The target is a polyketide cyclase from Pseudomonadota.

Target sequence: MATIWWEQAVAVPAAVAWAALRRVDRAQVLFSPVLVDGCMHGDIRELVFANGLQVKERIVSVDEQKRRVAYSAQGAPFEHHSASMQVVEDTRGGCRLIWVSDFLPDTLEEAVRPLVIEGAAAFAANLEAGHSLD

Starting binder sequence: DDDDDDDDDRLEYLLFLALMAVDKAIRKALASGKINAEEAQELQKKVRSWVREAQEDGENGSEKAIEELQDIIEELLQ

Co-folded model of the target and the binder:
């Protein structure tokens, strides 16, 4: 089993970052330009990456108290995928995004890790720039 | 007996790996100066075109897309 654990500093208050993250149907804006399109029907969001890759993700939980979204990518190439993004207060000001992704087969780790790292950077950049998700 | 689902999953797996590898190769070539930003954008446009073909043309599209992405990677390594 592969696990990616990535933490990203974000120079905005945790409440601001959570207000954006909890809008799971707007991930294509929040994670731009890594994501370029998206839509959501029921609990499934369909996302398009800049390279044309399309993925479907089931939203498993949106936890307001923990400021945590849990989701699972559906279908190939994953035999199993479970992930979460959580916003926590940072003692130095701002907040941190904690992004955890667990998946099989573990041979996918090298391919998936850059998407997490670049996505986390895009998240921080968009929030720090004050981009609207509307 | 129908084994097409197993072949489709394998092709999707291989396509995913090829796509991630070509993205990495393009970034590396851009960072080293082997290609400029305009050349990188043209390659990315080609990559998106092959991904679309894979989605539209099933196993034949995926096999062709994998081959074409591998050709791009090989060219960037020269």
């Amino acid at each position: 089993m592969a696990t990616i654990w990535w933490e990203q500093a974000v120079a905005v208050p945790a409440a601001v970052a959570w207000a954006a993250l909890r809008r799971v149907d707007r991930a294509q804006v929040l994670f731009s330009p890594v994501l370029v399109d998206g839509c959501m029907h029921g609990d499934i969001r369909e996302l398009v990456f800049a390279n044309g890759l399309q993925v479907k993700e089931r939203i498993v939980s949106v936890d307001e108290q923990k400021r945590r979204v849990a989701y699972s990518a559906q279908g190939a190439p994953f035999e199993h995928h479970s992930a979460s993004m959580q916003v926590v207060e940072d003692t130095r000001g701002g907040c941190r995004l904690i992004w955890v992704s667990d998946f099989l087969p573990d041979t996918l780790e090298e391919a998936v890790r850059p998407l997490v790292i670049e996505g986390a950077a895009a998240f921080a950049a968009n929030l720090e720039a004050g981009h609207s998700l509307d | 007996d129908d084994d097409d689902d197993d072949d489709d999953d394998r092709l999707e797996y291989l396509l995913f790996l090829a796509l991630m590898a070509v993205d990495k190769a393009i970034r590396k070539a851009l960072a080293s100066g082997k290609i400029n930003a305009e050349e990188a954008q043209e390659l990315q446009k080609k990559v998106r075109s092959w991904v679309r073909e894979a989605q539209e043309d099933g196993e034949n599209g995926s096999e062709k897309a994998i081959e074409e992405l591998q050709d791009i990677i090989e060219e960037l390594l020269q």

All structures and outcomes described here are computed, and none rests on a binding measurement.

Trial 1 combines Leu17Ala and Asp23His in the binder's first helix, and the model expects binding to fall sharply. In the starting design, Leu17 only grazes the target's Leu108 and Ala111, while Asp23 packs against and hydrogen-bonds to Asn51 in a target loop. The variant cannot be placed reliably on the target. A bulky histidine may fit poorly beside Asn51, or alanine may weaken the binder's own packing. Both changes are dropped.

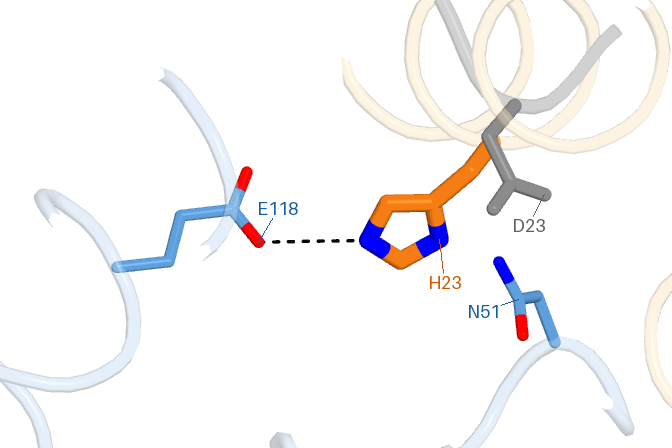
Asp23His near the target's Asn51 and Glu118, with the old side chain in gray, the new one in orange and target residues in blue. The close-ups each come from a single predicted structure, whose polar contacts are dashed; a bond that most other predictions lack is treated as absent in the text.

In trial 2, Tyr13Thr, compared with the starting design, is predicted to enhance affinity. The tyrosine, in the first helix, hydrogen-bonds to the target's Thr107 and lies against Leu108. Threonine gives up both contacts and packs on Pro77 in a target loop, so a compact side chain may let this part of the helix sit more comfortably. The change is carried forward.

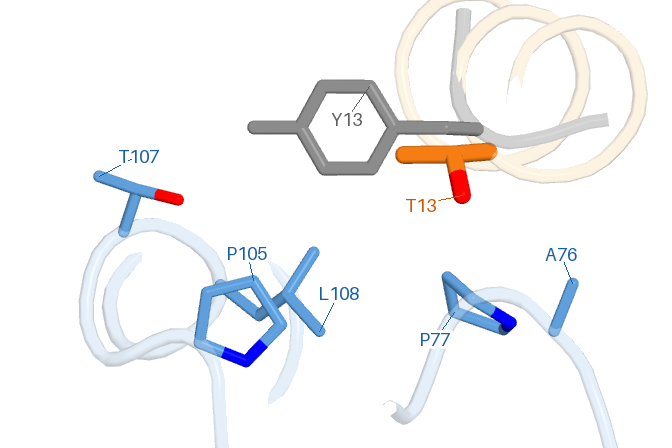
Tyr13Thr with the target's Ala76, Pro77, Pro105, Thr107 and Leu108.

Trial 3 applies Gln44Glu and Leu77Gln to the best design so far and yields a binder predicted to be tighter. These positions, in the binder's second and third helices, have no stable contact with the target before or after. Elsewhere, the binder's Phe16 and Gln55 stop packing on the target's Leu108 and Gln54, respectively. The contacts do not explain the gain, and both changes are kept.

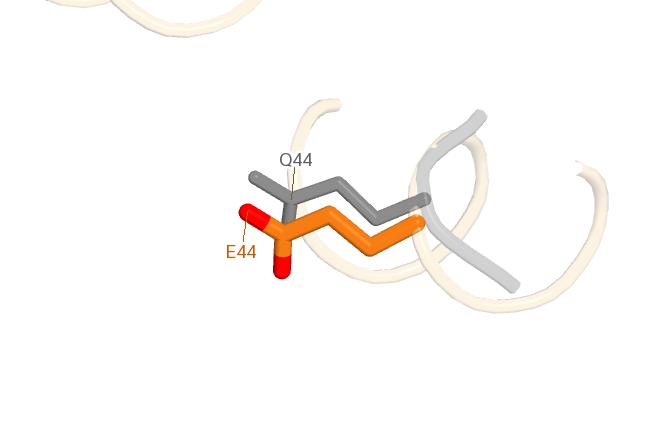
Gln44Glu, with no target residue near enough to draw.

In trial 4, Leu43Ile is likely neutral for binding, relative to the best design so far. Neither side chain engages the target from this position in the second helix, and the two are alike in size and hydrophobicity. Leu43 stays.

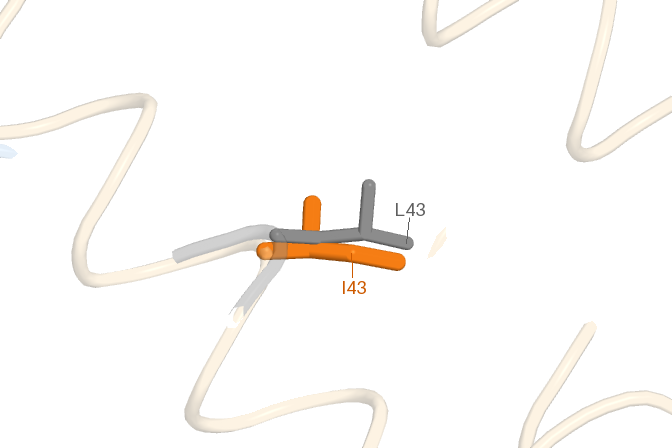
Leu43Ile, with no target residue within drawing range.

For Phe16Leu with Gln55Leu, in trial 5, the model expects a large drop in binding. Phe16, in the first helix, rests on a hydrophobic patch formed by the target's Leu53, Pro77 and Ala111. Gln55, in the second, hydrogen-bonds to the target's Gln54. No dependable bound arrangement emerges for the variant. Leucine offers neither the broad ring of the one nor the polar amide of the other, and either loss could matter. The pair is discarded.

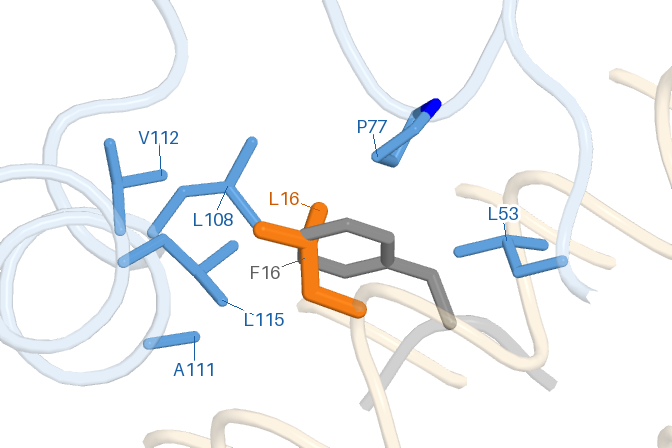
Phe16Leu with the target's Leu53, Pro77, Leu108, Ala111, Val112 and Leu115.

In trial 6, Arg27Ala with Val47Ala is predicted to reduce affinity compared with the best design so far. Arg27, in the first helix, forms a salt bridge with Glu118 on a target helix, and Val47, in the second, just brushes the target's Asn51. Neither alanine holds a contact with the target. The missing charge pair is a plausible cause, although its effect is not isolated. Neither change is kept.

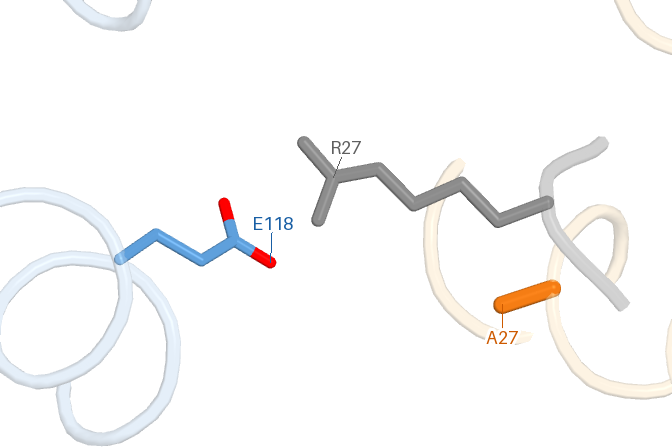
Arg27Ala and the target's Glu118.

Trial 7 applies Val22Phe, which yields a tighter binder in the prediction. Valine has no lasting target contact from this position in the first helix, whereas the longer phenylalanine packs on Asn51. Along the same helix, Phe16 regains the target's Leu108, Leu19 gains Gly52 and Met20 gains Leu53. In the second helix, Arg48 and Val51 lose their packing on the target's Asn51 and Gly52, respectively. The ring appears to cover the loop asparagine and help seat the first helix. Phe22 is carried forward.

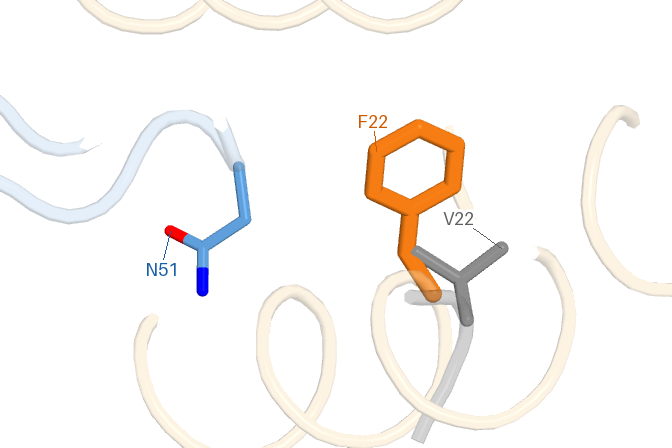
Val22Phe and the target's Asn51.

In trial 8, Asp23Ser with Gln55Lys is likely beneficial for binding, relative to the best design so far. By this stage, Asp23 packs on the target's Asn51 without a hydrogen bond and lies near the similarly charged Glu118. Serine removes that charge and hydrogen-bonds to Asn51. Position 55 only skims the target's Gln54 with either side chain.

The binder's Leu19 also gains packing and a backbone hydrogen bond with Asn51, and Arg48 gains the target's Gly52, while Phe16 loses Ala111. A small, neutral hydrogen-bonding group at position 23 may let the loop approach more closely, but the lysine's share is unknown. Both changes are carried forward.

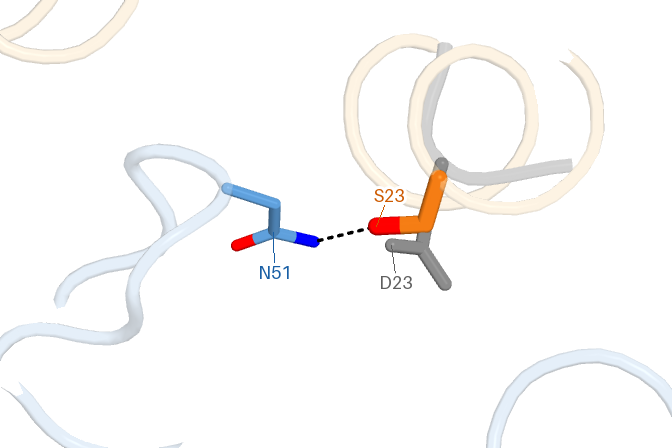
Asp23Ser and the target's Asn51.

For Phe16Asn, in trial 9, the model expects binding to fall. Asparagine still touches the target's Leu53 and Pro77, but a small polar amide probably covers these nonpolar side chains less well than a ring. The binder's Asp9 loses the target's Ala76, and Leu19 loses its packing and backbone hydrogen bond with Asn51. New packing of Ser23 on Asn51 and of Lys24 on the target's Glu110 does not compensate. Phe16 stays.

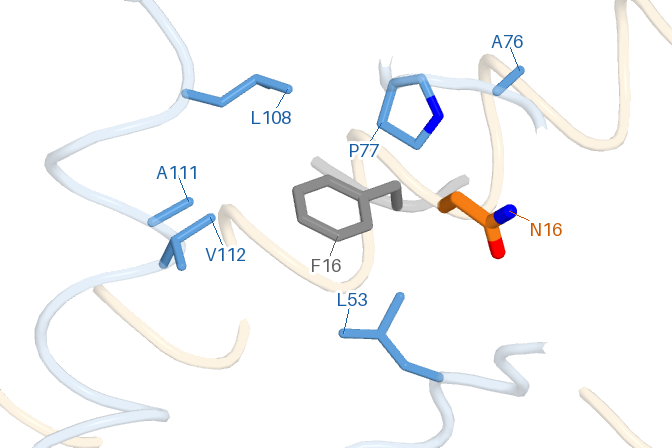
Phe16Asn with the target's Leu53, Ala76, Pro77, Leu108, Ala111 and Val112.

In trial 10, Asp2Asn with Asp3Leu is predicted to preserve the affinity of the best design so far. Both positions lie in the acidic start of the first helix and have no stable target contact in either form, which may be why their charges are dispensable. The pair is not adopted.

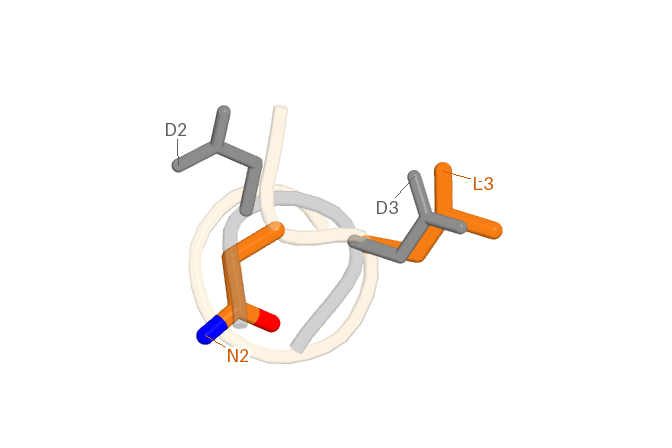
Asp2Asn and Asp3Leu, with no target residue near enough to draw.

Trial 11 applies Arg48Lys and yields a binder predicted to be much looser. From the second helix, Arg48 packs on the target's Val36, Ala50 and Gly52 and hydrogen-bonds to the backbone of Ala50. Lysine keeps only the Gly52 contact. The binder's Leu19 also loses Gly52, and Lys24 loses a salt bridge with the target's Glu110. Since the positive charge is conserved, the position probably depends on the reach, flat surface and hydrogen-bonding geometry of arginine's guanidinium group. Arg48 is retained.

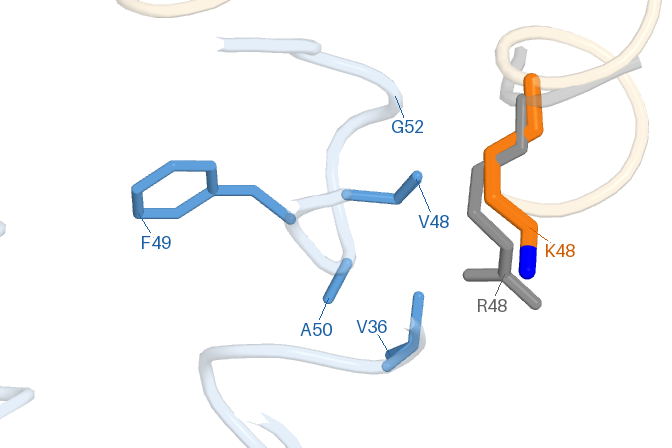
Arg48Lys with the target's Val36, Val48, Phe49, Ala50 and Gly52.

In trial 12, Asp2Asn alone is likely neutral for binding. As in trial 10, neither the acid nor the amide settles against the target. The best design so far is unchanged.

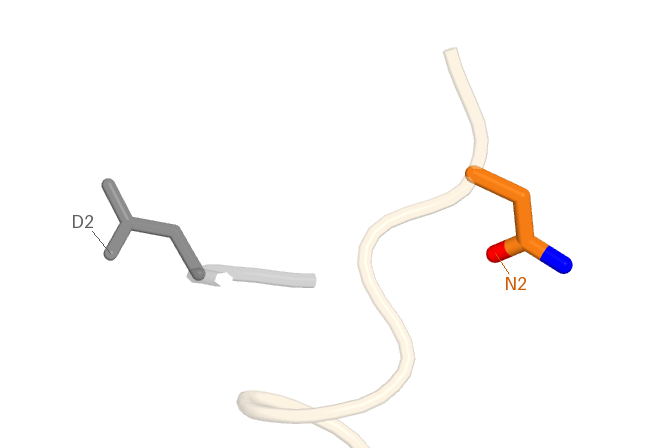
Asp2Asn, with the old binder laid onto the new pose and no target residue within drawing range.

For Leu19Phe with Ser23Pro, in trial 13, the model expects binding to fall steeply. Leu19 fits against the target's Asn51, Gly52 and Leu53, and both its backbone and Ser23 hydrogen-bond to Asn51. The variant's position on the target is uncertain. Phenylalanine may crowd this close fit, while proline removes the serine hydroxyl and tends to distort a helix. Both changes are dropped.

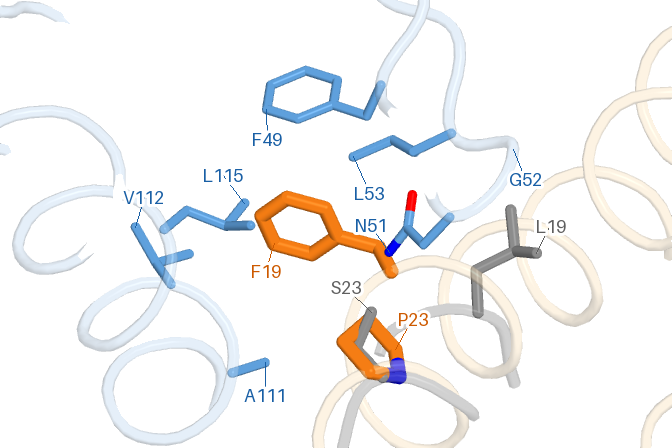
Leu19Phe and Ser23Pro, laid onto the earlier design's pose, with target residues including Asn51, Gly52, Leu53 and Leu115.

In trial 14, Leu19Ala with Lys55Met is predicted to reduce affinity greatly compared with the best design so far. Ala19 keeps the backbone hydrogen bond to the target's Asn51 but packs only on Leu53. Met55 packs on the target's Leu53 and Gln54, where lysine makes only glancing contact with Gln54.

The second helix gains other contacts: Arg48 with the target's Asn51, Val51 with Leu53, and Arg52 with Asp37 through a salt bridge. However, the binder's Phe22 loses Asn51, and Glu44 loses a contact it has by now formed with the target's Ala50. Alanine may leave a gap against the loop that these gains cannot offset, though the methionine could also contribute. Neither change is kept.

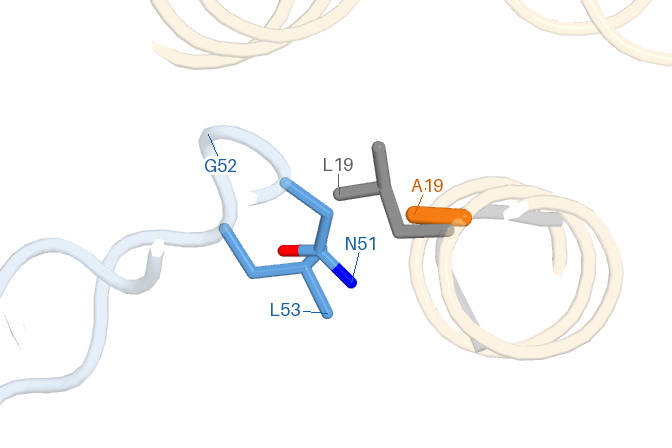
Leu19Ala with the target's Asn51, Gly52 and Leu53.

Trial 15 applies Phe22Leu and Ser23Gly, yielding a far looser binder in the prediction. Both positions lose their hold on the target's Asn51, and the binder's Leu19 loses its packing and backbone hydrogen bond there too. Leucine presumably lacks the ring's reach, while glycine has no hydroxyl and is a poor helix former. The result suggests that these neighbors grip Asn51 together. The pair is discarded.

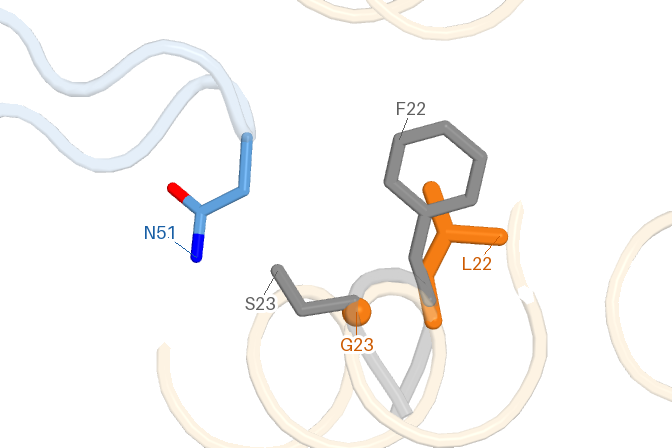
Phe22Leu and Ser23Gly beside the target's Asn51.

In trial 16, Phe16Met with Arg27Lys is likely very detrimental to binding, relative to the best design so far. Met16 still packs on the target's Leu53 and Pro77. Lys27 keeps the salt bridge with Glu118 but lacks arginine's packing on the target's Pro114. As in trial 9, the binder's Asp9 loses Ala76 and Leu19 loses Asn51, although Ser23 and Glu44 now pack on Asn51. The repeated pattern hints that position 16 needs a rigid ring as well as hydrophobicity. Both changes are dropped.

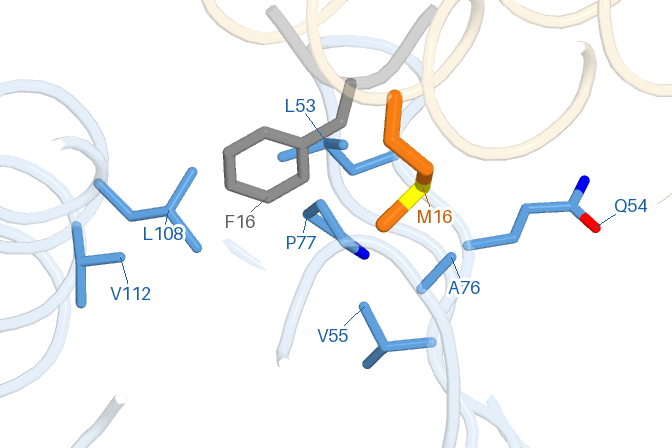
Phe16Met with target residues including Leu53, Ala76, Pro77, Leu108 and Val112.

For Asp8Glu with Arg27Lys, in trial 17, the model expects binding to hold. Position 8, early in the first helix, stays clear of the target. Lys27 again keeps the salt bridge with the target's Glu118 and gives up Pro114, so a positive charge appears sufficient here. This points to Phe16Met as the likelier source of the loss in trial 16. The best design so far stands.

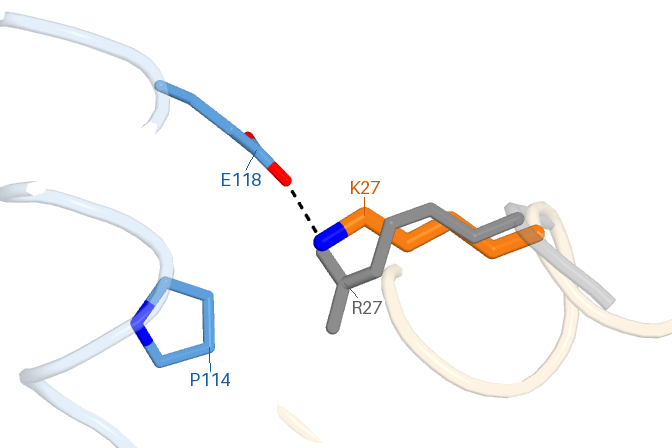
Arg27Lys with the target's Pro114 and Glu118.

In trial 18, Gln70Arg is predicted to preserve affinity. This position in the third helix has no stable target contact with either side chain. The salt bridge between the binder's Lys24 and the target's Glu110 disappears, which suggests that it contributes little. The change is not adopted.

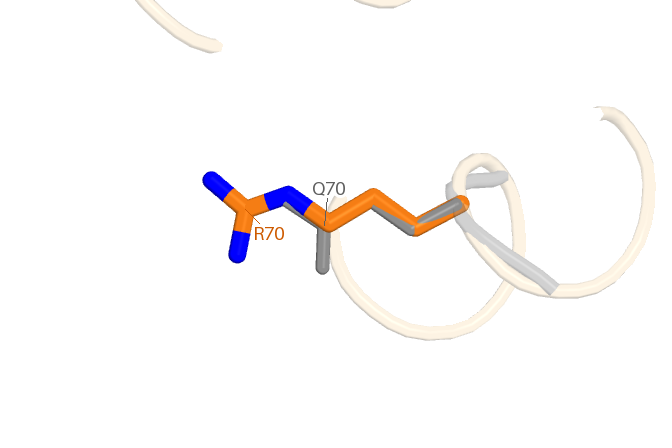
Gln70Arg, with no target residue near enough to draw.

The best design overall is the one from trial 8, carrying Tyr13Thr, Val22Phe, Asp23Ser, Gln44Glu, Gln55Lys and Leu77Gln. It is predicted to bind far better than the starting design, and its interface is modelled with confidence.

Final binder sequence: DDDDDDDDDRLETLLFLALMAFSKAIRKALASGKINAEEAQELEKKVRSWVREAKEDGENGSEKAIEELQDIIEELQQ

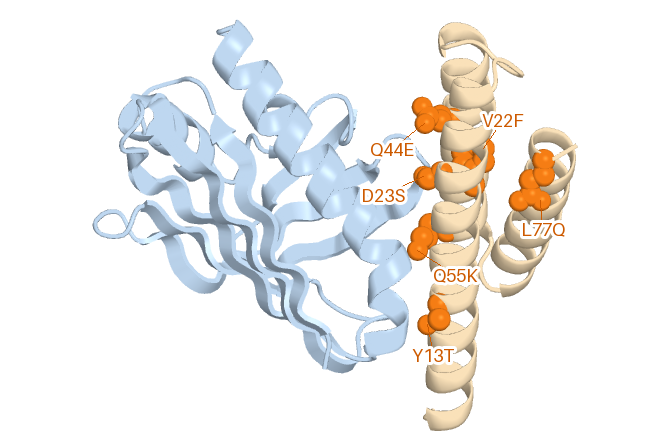
The whole final complex, with the target in pale blue, the binder in pale orange and the side chains that differ from the start as orange spheres.

The predictions favor a binder that closes around the target's Ala50–Leu53 segment, above all Asn51. From the first helix, this calls for a medium-sized hydrophobic Leu19, an aromatic Phe22 and a small, neutral, hydrogen-bonding Ser23. From the second, it calls for Arg48 reaching the target's Val36 and the Ala50 backbone, alongside Glu44 on Ala50 and Val51 on Gly52 and Gln54. The adjoining nonpolar surface favors a compact Thr13 on the target's Pro77 and an aromatic Phe16 on Leu53 and Pro77, and Met20 covers Leu53, Ala111 and Leu115. Position 27 favors a positive charge opposite the target's Glu118, from either arginine or lysine.

The predictions argue most directly against lysine at binder position 48, asparagine at 16, tyrosine at 13 and valine at 22. Paired changes also caution against leucine or methionine at 16, a much larger or smaller residue at 19, leucine at 22, aspartate, histidine, proline or glycine at 23, and removing the charge at 27. The changes tried at positions 2, 3, 8, 43 and 70, which have no stable target contact, offer no predicted gain.